The binder covered a loop on its target, a lipoprotein (possibly a single domain of it), where a proline and a tryptophan offered a hydrophobic patch beside a lysine and the start of a helix. Every statement about binding here rests on computed structures and computed outcomes, with no experimental measurement behind it.

The target sequence was: MRVWLGASLMGLLAGCSLPTALAPGKPNVSEITSKTPKDYAQCVLPAWQRETSRTTQTDISNGYRITAPGSLASDEIVEVVKSKNGSLVSLYQGTPWAKSGSLKKVVQDCL

The starting design, an antibody Fv, was: VH: EVQLVESGGGLVQPGGSLRLSCAASGYTFTDYYMHWVRQAPGKGLEWIGGIDIERGLAIFSPKFKGRFTISADTSKNTAYLQMNSLRAEDTAVYYCARSDDDTGMDYWGQGTLVTVSS VL: DIQMTQSPSSLSASVGDRVTITCRASSSIPSDHFHWYQQKPGKAPKLLIYSASTLYSGVPSRFSGSRSGTDFTLTISSLQPEDFATYYCQQMTLIATFGQGTKVEIK

The two are predicted to dock like this:
């Protein structure tokens, strides 16, 4: 379980680490697409990179994880994995009140 | 109808403590964030902090670290601002304001005045 | 903290004038986390524009928002008497900050 108790930010306390990742809760988007994980990731990655240039893709079991690193907030993560009925897409936006609507829209548009 | 009503303001001496309340109605309390914002007389808006009510996670401007805490009681649909070690410069109107993930602070209370004076 | 610097601090304009208020962020922020508020004397602020350019429900179309890099702009295309107010920009990342405000006086 990730630590969500009173987020520590850069410059708040001496000796505090500044974790940029708040623990993800439930996914903000959880949907099935008929696209393969590869085709889905190829739709999302370039669009996320236009928004956040340090966005990366990594392999995971049966699919891909695309991570937009937080410059001011925790990372935003979409995972797409092969599923019985297509591919399962899960978007995690753990930062309170500072979630990216534009990154979420890409995830939804690529379904 | 969404309503936020602050209460608990008043006169307090330097070094004192005060707890403000923000009673929320007209929406599902745990689906939104709650923020505290203050405004000193004749001055601009200053964000104090906010709370993710569903998770119980509070985040503060570094300026207020150690003196102010934010909490919520979901059984009463009420958020709180606990202020300790008050100083004259804490004199202000204190607002609560809700937000979601997308639209900023869309509903505000009327404000409650806190005066810190000997 | 990301500082938000508004200019001008105040202005006087006539009904019908085009008014422009600028807010500069000290570092780059996503448009999604930038908002404008209007506050009339003795009242709480009201959300005017969210995500840099989207009008909040019920806000007249004479208001608009835009950005260029770290500079965000609020424009009132034809100032009306009810637009006499102070305007605040806000970045709303994990640590939120407001600009200092711009007081608009109608002459």
């Amino acid at each position: 379980m990730r630590v969500w108790l009173g987020a520590s930010l850069m410059g708040l306390l001496a000796g505090c680490s500044l974790p940029t990742a708040l623990a993800p809760g439930k996914p903000n988007v959880s949907e099935i697409t008929s696209k393969t994980p590869k085709d889905y990731a190829q739709c999302v990655l370039p669009a996320w990179q236009r928004e956040t240039s340090r966005t990366t893709q990594t392999d995971i079991s049966n699919g891909y994880r695309i991570t937009a690193p937080g410059s001011l907030a925790s990372d935003e993560i979409v995972e797409v994995v092969k599923s019985k009925n297509g591919s399962l897409v899960s978007l995690y936006q753990g930062t309170p009140w500072a979630k990216s609507g534009s990154l979420k829209k890409v995830v939804q548009d690529c379904l | 109808e969404v309503q936020l009503v602050e209460s608990g303001g008043g006169l307090v001496q330097p070094g004192g403590s005060l707890r403000l309340s923000c009673a929320a109605s007209g929406y599902t309390f745990t689906d939104y964030y709650m923020h505290w914002v203050r405004q000193a007389p004749g001055k601009g808006l200053e964000w104090i902090g906010g709370i993710d009510i569903e998770r119980g996670l509070a985040i503060f401007s570094p300026k207020f670290k150690g003196r102010f805490t934010i909490s919520a009681d979901t059984s009463k649909n009420t958020a709180y601002l606990q202020m300790n070690s008050l100083r004259a410069e804490d004199t202000a109107v204190y607002y609560c304001a809700r937000s979601d993930d997308d639209t900023g602070m869309d509903y505000w209370g009327q404000g409650t005045l806190v005066t810190v004076s000997s | 903290d990301i500082q938000m610097t508004q200019s001008p601090s105040s202005l006087s304009a006539s009904v019908g004038d085009r008014v422009t208020i600028t807010c500069r962020a000290s570092s780059s922020i996503p448009s999604d986390h930038f908002h404008w508020y209007q506050q009339k004397p003795g009242k709480a602020p009201k959300l005017l524009i969210y995500s840099a350019s989207t009008l909040y429900s019920g806000v007249p179309s004479r208001f608009s928002g835009s950005r260029s890099g770290t500079d965000f702009t609020l424009t009132i295309s034809s100032l009306q008497p009810e637009d006499f107010a102070t305007y605040y920009c806000q970045q709303m990342t994990l640590i939120a900050t407001f600009g200092q405000g711009t007081k608009v006086e109608i002459k």

Heavy- and light-chain residues carry the prefixes H: and L:, target residues carry none, and numbering is sequential along each chain. At the outset, H:Tyr33, H:His35, H:Trp47, H:Ile59 and L:Met92 surrounded Trp97, which also formed hydrogen bonds with the backbone of L:Thr93 and L:Leu94. Each mutant was made from the running best, initially this design, and compared with it.

When H:Asp101Glu was applied, contact with the target was predicted to weaken. The aspartate in CDR-H3 had rested against Lys99, whereas the mutant could not be placed with confidence. Glutamate keeps the charge but adds a methylene, which suggested that side-chain length mattered here.

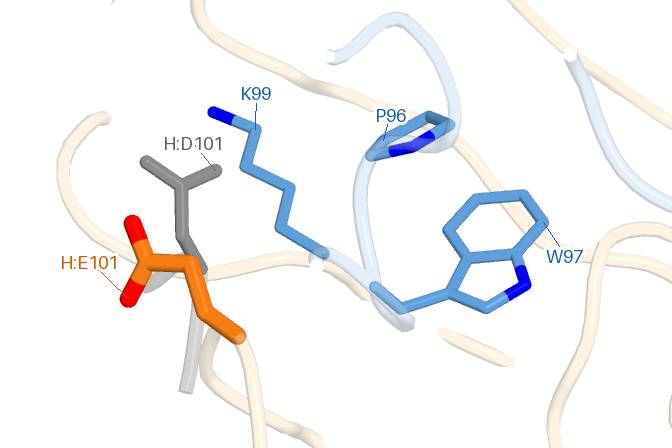
H:Asp101Glu is shown with Pro96, Trp97 and Lys99, with the old side chain in gray, the new in orange and target residues in blue. Dashes in these pictures mark polar contacts in a single prediction; a bond that most other predictions lack is treated as absent in the text.

The effect of H:Ile59Leu was to reduce predicted binding. The CDR-H2 isoleucine had lain against Pro96 and Trp97, and no reliable pose emerged with leucine. Since the two are equally large and similarly hydrophobic, the position of the branch probably governed the fit against these rings.

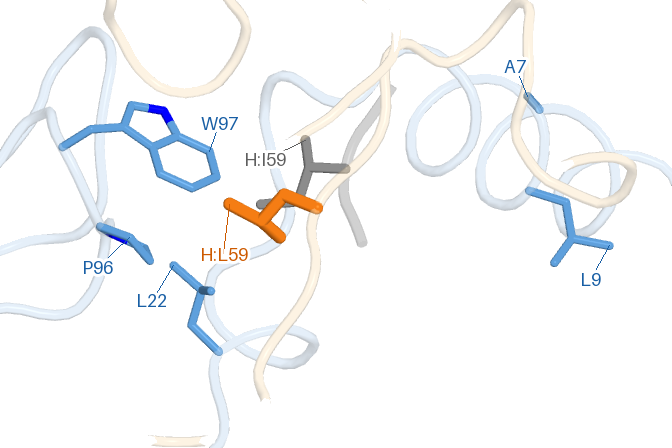
H:Ile59Leu is shown with Pro96, Trp97 and Leu22.

As for H:Tyr33Phe, H:Asp101Ser and L:Met92Ile together, modelled binding became far worse. The original residues had touched Pro96, Trp97 and Lys99 between them. A hydroxyl, a charge and a flexible side chain were lost at once, and the uncertain pose could not be blamed on any single change.

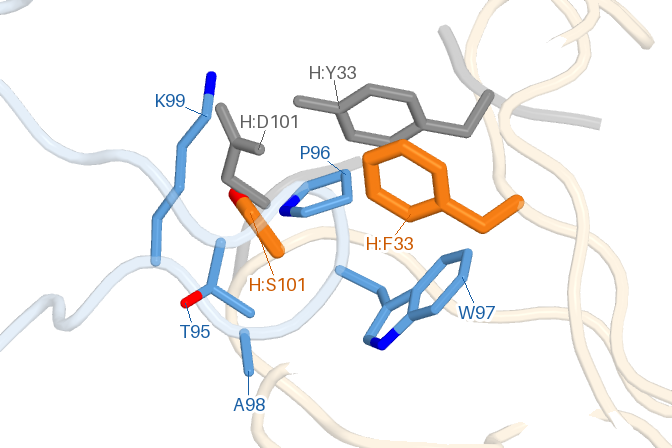
H:Tyr33Phe and H:Asp101Ser are shown with Pro96, Trp97 and Lys99.

With H:Leu57Ile, L:Leu94Val and L:Ile95Thr applied, contact was expected to weaken greatly, and the model settled on no dependable arrangement. Only L:Leu94, in CDR-L3, had been firmly engaged, meeting Pro96 and bonding to Trp97 through its backbone. The shorter valine may have covered the proline less well, although it was not tested alone.

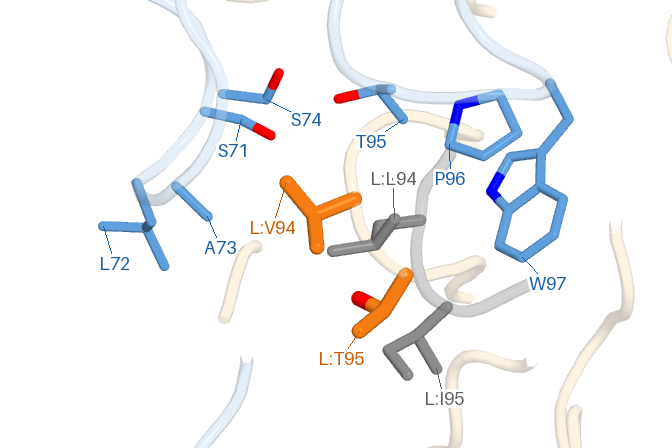
L:Leu94Val and L:Ile95Thr are shown with Leu72, Pro96 and Trp97.

What H:Gly50Phe, H:Asp52Ser and L:Ile95Leu did was to cut predicted binding sharply, leaving the pose unresolved. In CDR-H2, H:Gly50 had grazed Trp97 and H:Asp52 had met Pro96. A phenyl ring in place of glycine may have crowded the space the tryptophan needed.

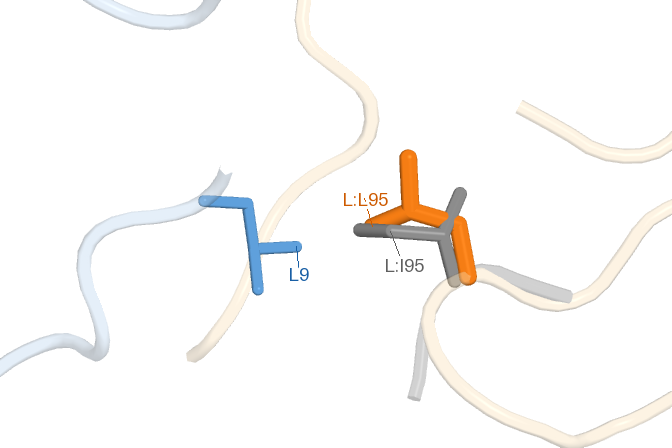
L:Ile95Leu is shown with Leu9, the mutant laid onto the earlier pose.

In the case of L:Ile95Leu alone, computed binding stayed about where it was. The pose shifted, but neither residue held a steady contact with the target. This pointed to the heavy-chain substitutions as the likely cause of the preceding loss. The starting design remained the running best.

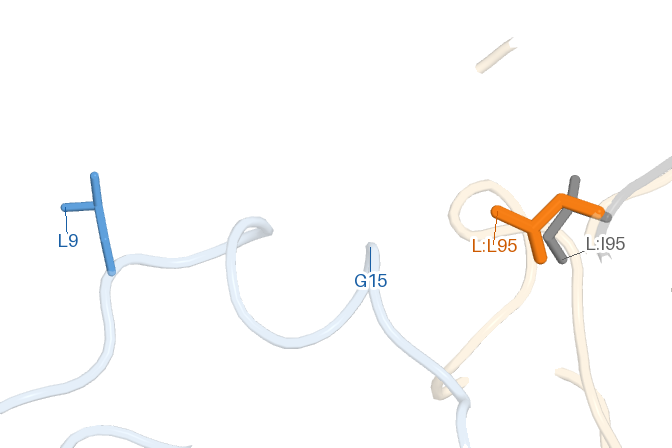
L:Ile95Leu is shown with Leu9 and Gly15.

When L:Ile29Phe was introduced, contact was predicted to strengthen. The CDR-L1 isoleucine had made no lasting contact, and phenylalanine only brushed Glu51 and Thr52. However, the pose moved, L:Ser28 gained hydrogen bonds to both residues, and H:Asp101 came against Trp97. The ring therefore seemed to act indirectly, perhaps by positioning its loop. This mutant became the running best.

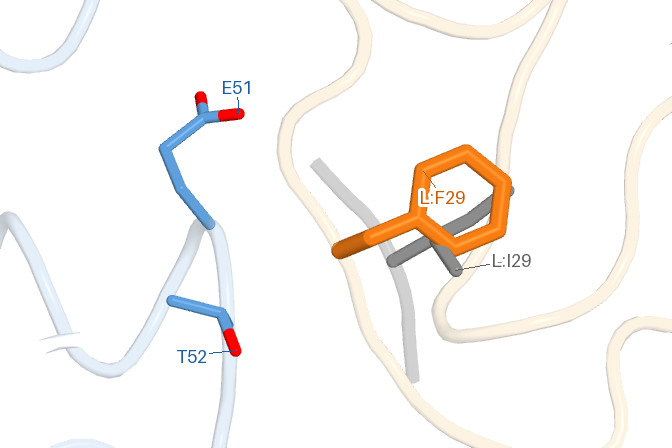
L:Ile29Phe is shown with Glu51 and Thr52, the old binder laid onto the new pose.

The combined effect of H:Leu57Ser, H:Ser99Asn and L:Phe29Arg was to lower predicted binding. Serine gave up the leucine's hydrophobic contact with Leu22, asparagine remained marginal to Trp97, and arginine skimmed Gly70, Ser71 and Ala73 instead of Glu51 and Thr52. The shifted binder gained contacts, including a salt bridge from H:Glu54 to Lys26. These apparently did not repay the loss of H:Asp52 against Pro96 and of hydrogen bonds to the Gly94 and Trp97 backbone.

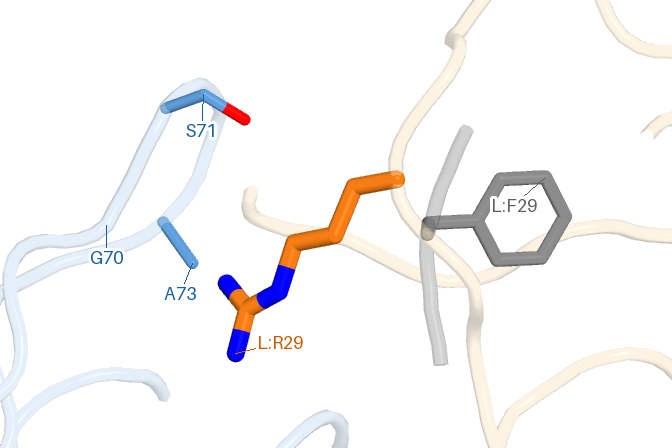
L:Phe29Arg is shown with Gly70, Ser71 and Ala73, the old binder laid onto the new pose.

Turning to L:Pro30Gly, L:Asp32Ser and L:Leu94Tyr, modelled binding got much worse, with no trustworthy placement. L:Pro30 had lain against Ser100 and Leu103, L:Asp32 had hydrogen-bonded to Ser100 and Ser102, and L:Leu94 had nestled among Leu72, Ser74 and Thr95 to Trp97. A looser loop, a missing carboxylate or a bulky ring could each have been responsible.

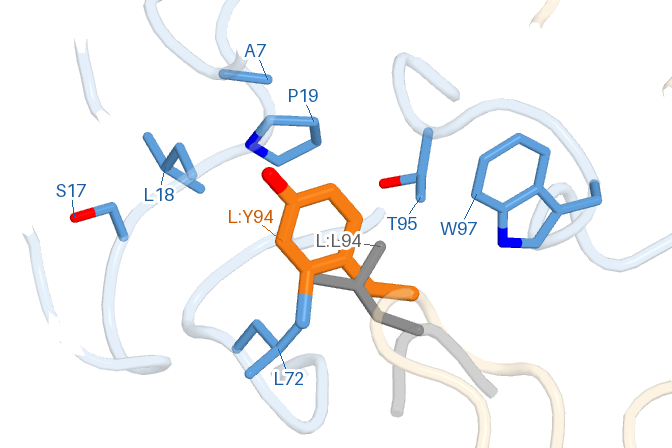
L:Leu94Tyr is shown with Leu72, Thr95 and Trp97.

Once H:Gly50Pro, H:Gly56Arg and H:Asp102Asn were applied, contact was expected to weaken markedly, and the pose became indeterminate. The old residues had made at most glancing contacts, H:Gly50 with Trp97 and H:Asp102 with Gly101, so contacts explained little. Replacing the glycines may have distorted CDR-H2.

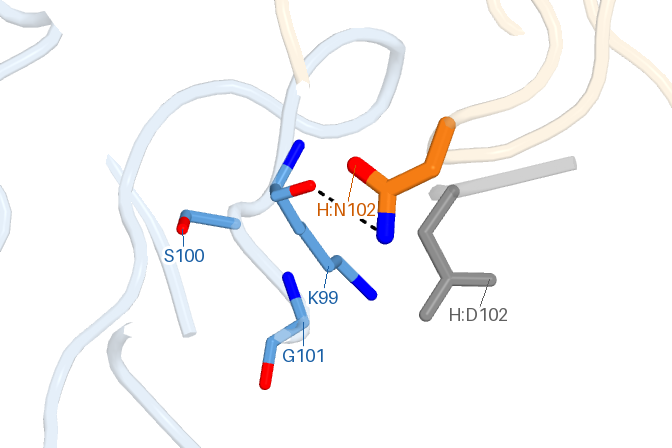
H:Asp102Asn is shown with Lys99, Ser100 and Gly101.

What H:Asp100Asn did was to leave predicted binding essentially as it was. Both side chains only just reached Trp97, so this CDR-H3 charge appeared dispensable. The substitution was not carried forward.

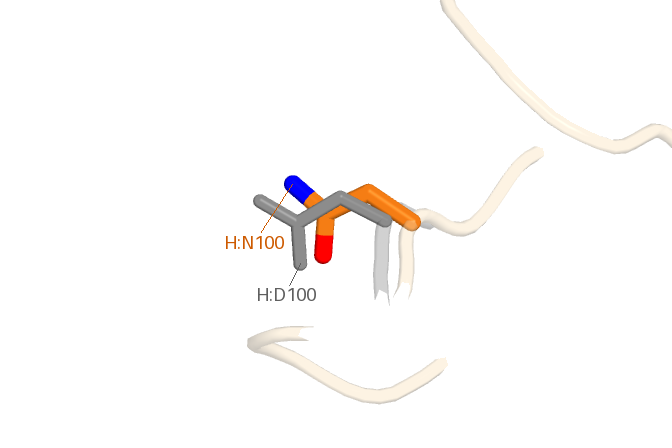
H:Asp100Asn is shown with no target residue close enough to be drawn.

As for H:Leu57Thr, H:Asp101Glu and L:Asp32Thr, computed binding fell steeply and no convincing pose remained. H:Leu57 had touched Leu22, and L:Asp32 had bonded to Ser100 and Ser102. H:Asp101 by now formed a salt bridge with Lys99 and a hydrogen bond to the Trp97 backbone. Glutamate there had already been unfavorable alone, and probably contributed again.

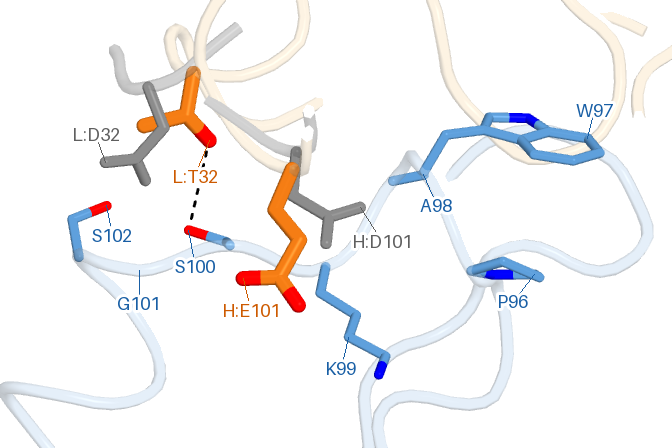
H:Asp101Glu and L:Asp32Thr are shown with Trp97, Lys99, Ser100 and Ser102.

When H:Arg55Glu was applied, contact was predicted to persist about unchanged. The CDR-H2 arginine had bonded to the Gly94 backbone while sitting near the like-charged Lys99; glutamate made no stable contact. The pose shifted, costing the H:Asp101 salt bridge and the contact of L:Leu94 with Thr95. Relief of repulsion may have offset these losses, and the running best kept its arginine.

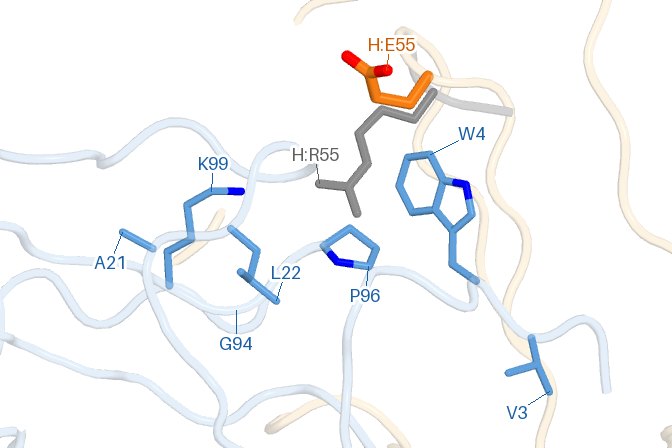
H:Arg55Glu is shown with Gly94, Pro96 and Lys99.

The effect of H:Tyr33Leu, H:Ala58Tyr and L:Pro30Arg was to reduce predicted binding severely, leaving the binder without a clear position. H:Tyr33, in CDR-H1, had covered Pro96 and Trp97 and hydrogen-bonded to Lys99, a bond that a leucine side chain cannot make. The proline that had met Ser100 and Leu103 was also gone, while H:Ala58 had been peripheral. Their separate contributions remained unknown.

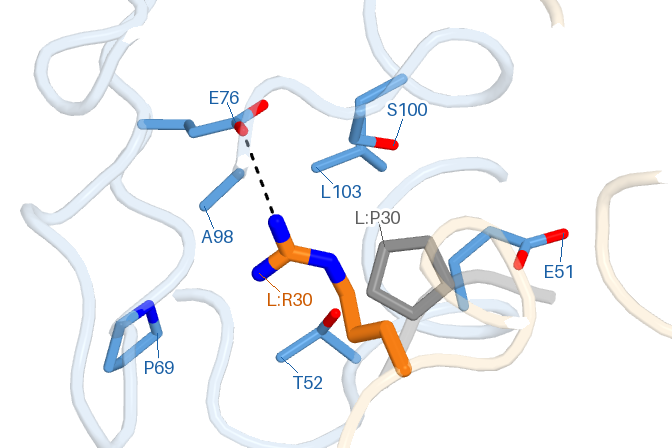
L:Pro30Arg is shown with Glu51, Ser100 and Leu103.

When it came to H:Ser99Thr, L:Ser27Glu and L:Ser31His, modelled binding became far better. Threonine, like serine, scarcely touched Trp97. In CDR-L1, L:Glu27 turned a faint contact with Arg54 into a salt bridge, and L:His31 kept the backbone hydrogen bond to Glu51 while adding a side-chain bond and close packing. The pose shifted, and L:Ser28 and L:Met92 lost some contacts. The longer polar side chains plausibly reached charges that serine could not, though no substitution was isolated. All three entered the running best.

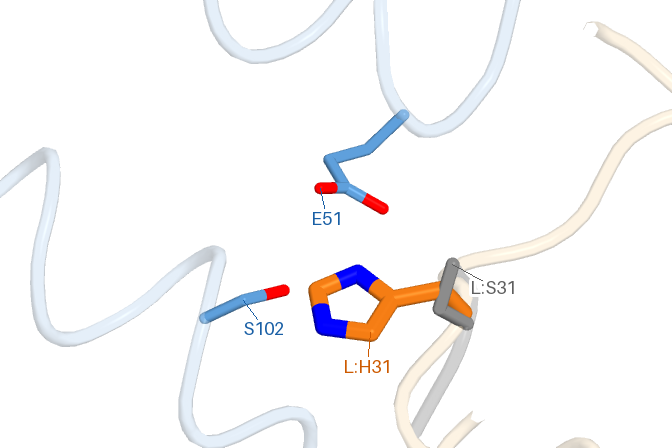
L:Ser31His is shown with Glu51 and Ser102.

When the reversion L:Phe29Ile was applied, contact was expected to weaken greatly. The slight touch on Glu51 and Thr52 disappeared and the pose moved. L:His33 gained a hydrogen bond to the Lys99 backbone, but the L:Glu27 salt bridge was lost, as were the bonds from L:Ser28 to Glu51 and from H:Asp101 to Trp97. This supported the inference that phenylalanine positioned other residues for contact.

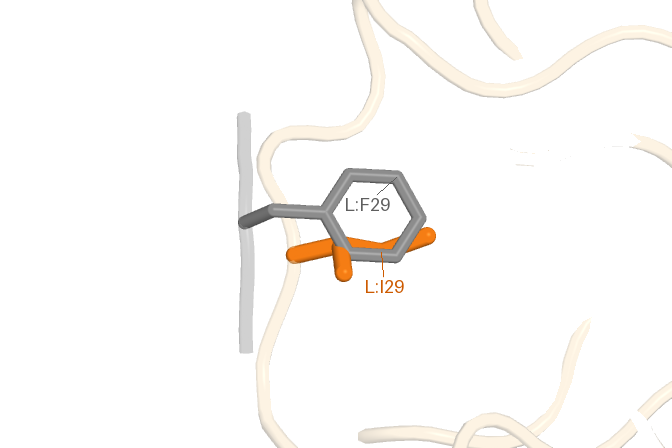
L:Phe29Ile is shown with the old binder laid onto the new pose and no target residue near enough to draw.

What H:Thr99Ile, H:Asp101Ile and L:Leu94Ile did was to diminish predicted binding. H:Ile99 remained marginal, and L:Ile94 kept its backbone bond to Trp97 while exchanging Thr95 for Ser71, Leu72 and Ser74. H:Ile101 still lay against Trp97 and Lys99 but could form neither the hydrogen bond nor the salt bridge. H:Tyr33 also lost its bond to Lys99, and H:Trp47 its contact with Trp97. Hydrophobic contact seemed a poor replacement for this polar network.

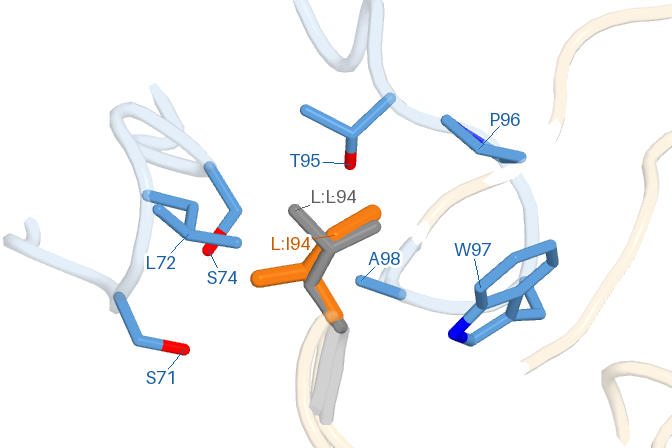
L:Leu94Ile is shown with Ser71, Leu72, Ser74, Pro96 and Trp97.

The best design overall carried H:Ser99Thr, L:Ser27Glu, L:Ile29Phe and L:Ser31His. It was predicted to bind far better than the start, with moderate confidence in the modelled interface.

Its sequence was: VH: EVQLVESGGGLVQPGGSLRLSCAASGYTFTDYYMHWVRQAPGKGLEWIGGIDIERGLAIFSPKFKGRFTISADTSKNTAYLQMNSLRAEDTAVYYCARTDDDTGMDYWGQGTLVTVSS VL: DIQMTQSPSSLSASVGDRVTITCRASESFPHDHFHWYQQKPGKAPKLLIYSASTLYSGVPSRFSGSRSGTDFTLTISSLQPEDFATYYCQQMTLIATFGQGTKVEIK

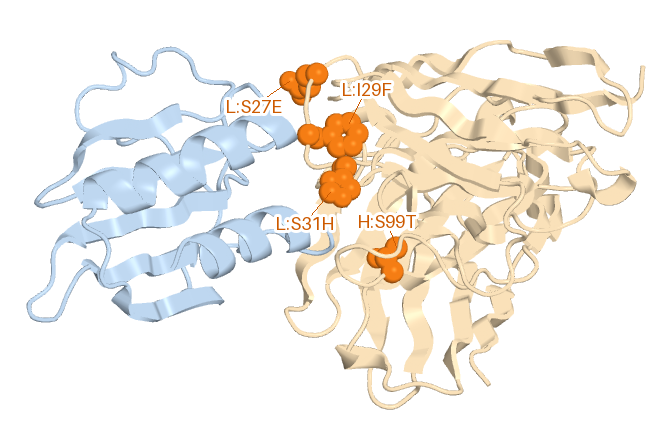
The final complex is shown with the target in pale blue, the binder in pale orange and side chains differing from the start as orange spheres.

Taken together, the predictions favored enclosing Pro96 and Trp97 with the aromatic H:Tyr33, H:His35 and H:Trp47 and the aliphatic H:Ile59 and L:Leu94. Around this core they favored matched polar partners: the short acid H:Asp101 for Lys99, L:Asp32 for Ser100 and Ser102, L:Glu27 for Arg54, and L:His31 and the framework residue L:Arg67 for Glu51. The aromatic L:Phe29 mattered despite its minimal direct contact, whereas H:Arg55, H:Asp100 and L:Ile95 each tolerated the replacement tested alone. The predictions argued against lengthening H:Asp101, moving the branch of H:Ile59 or returning L:Phe29 to isoleucine. Less certainly, since the evidence came from combined substitutions, they also disfavored replacing H:Gly50, H:Tyr33, L:Pro30, L:Asp32 or L:Leu94.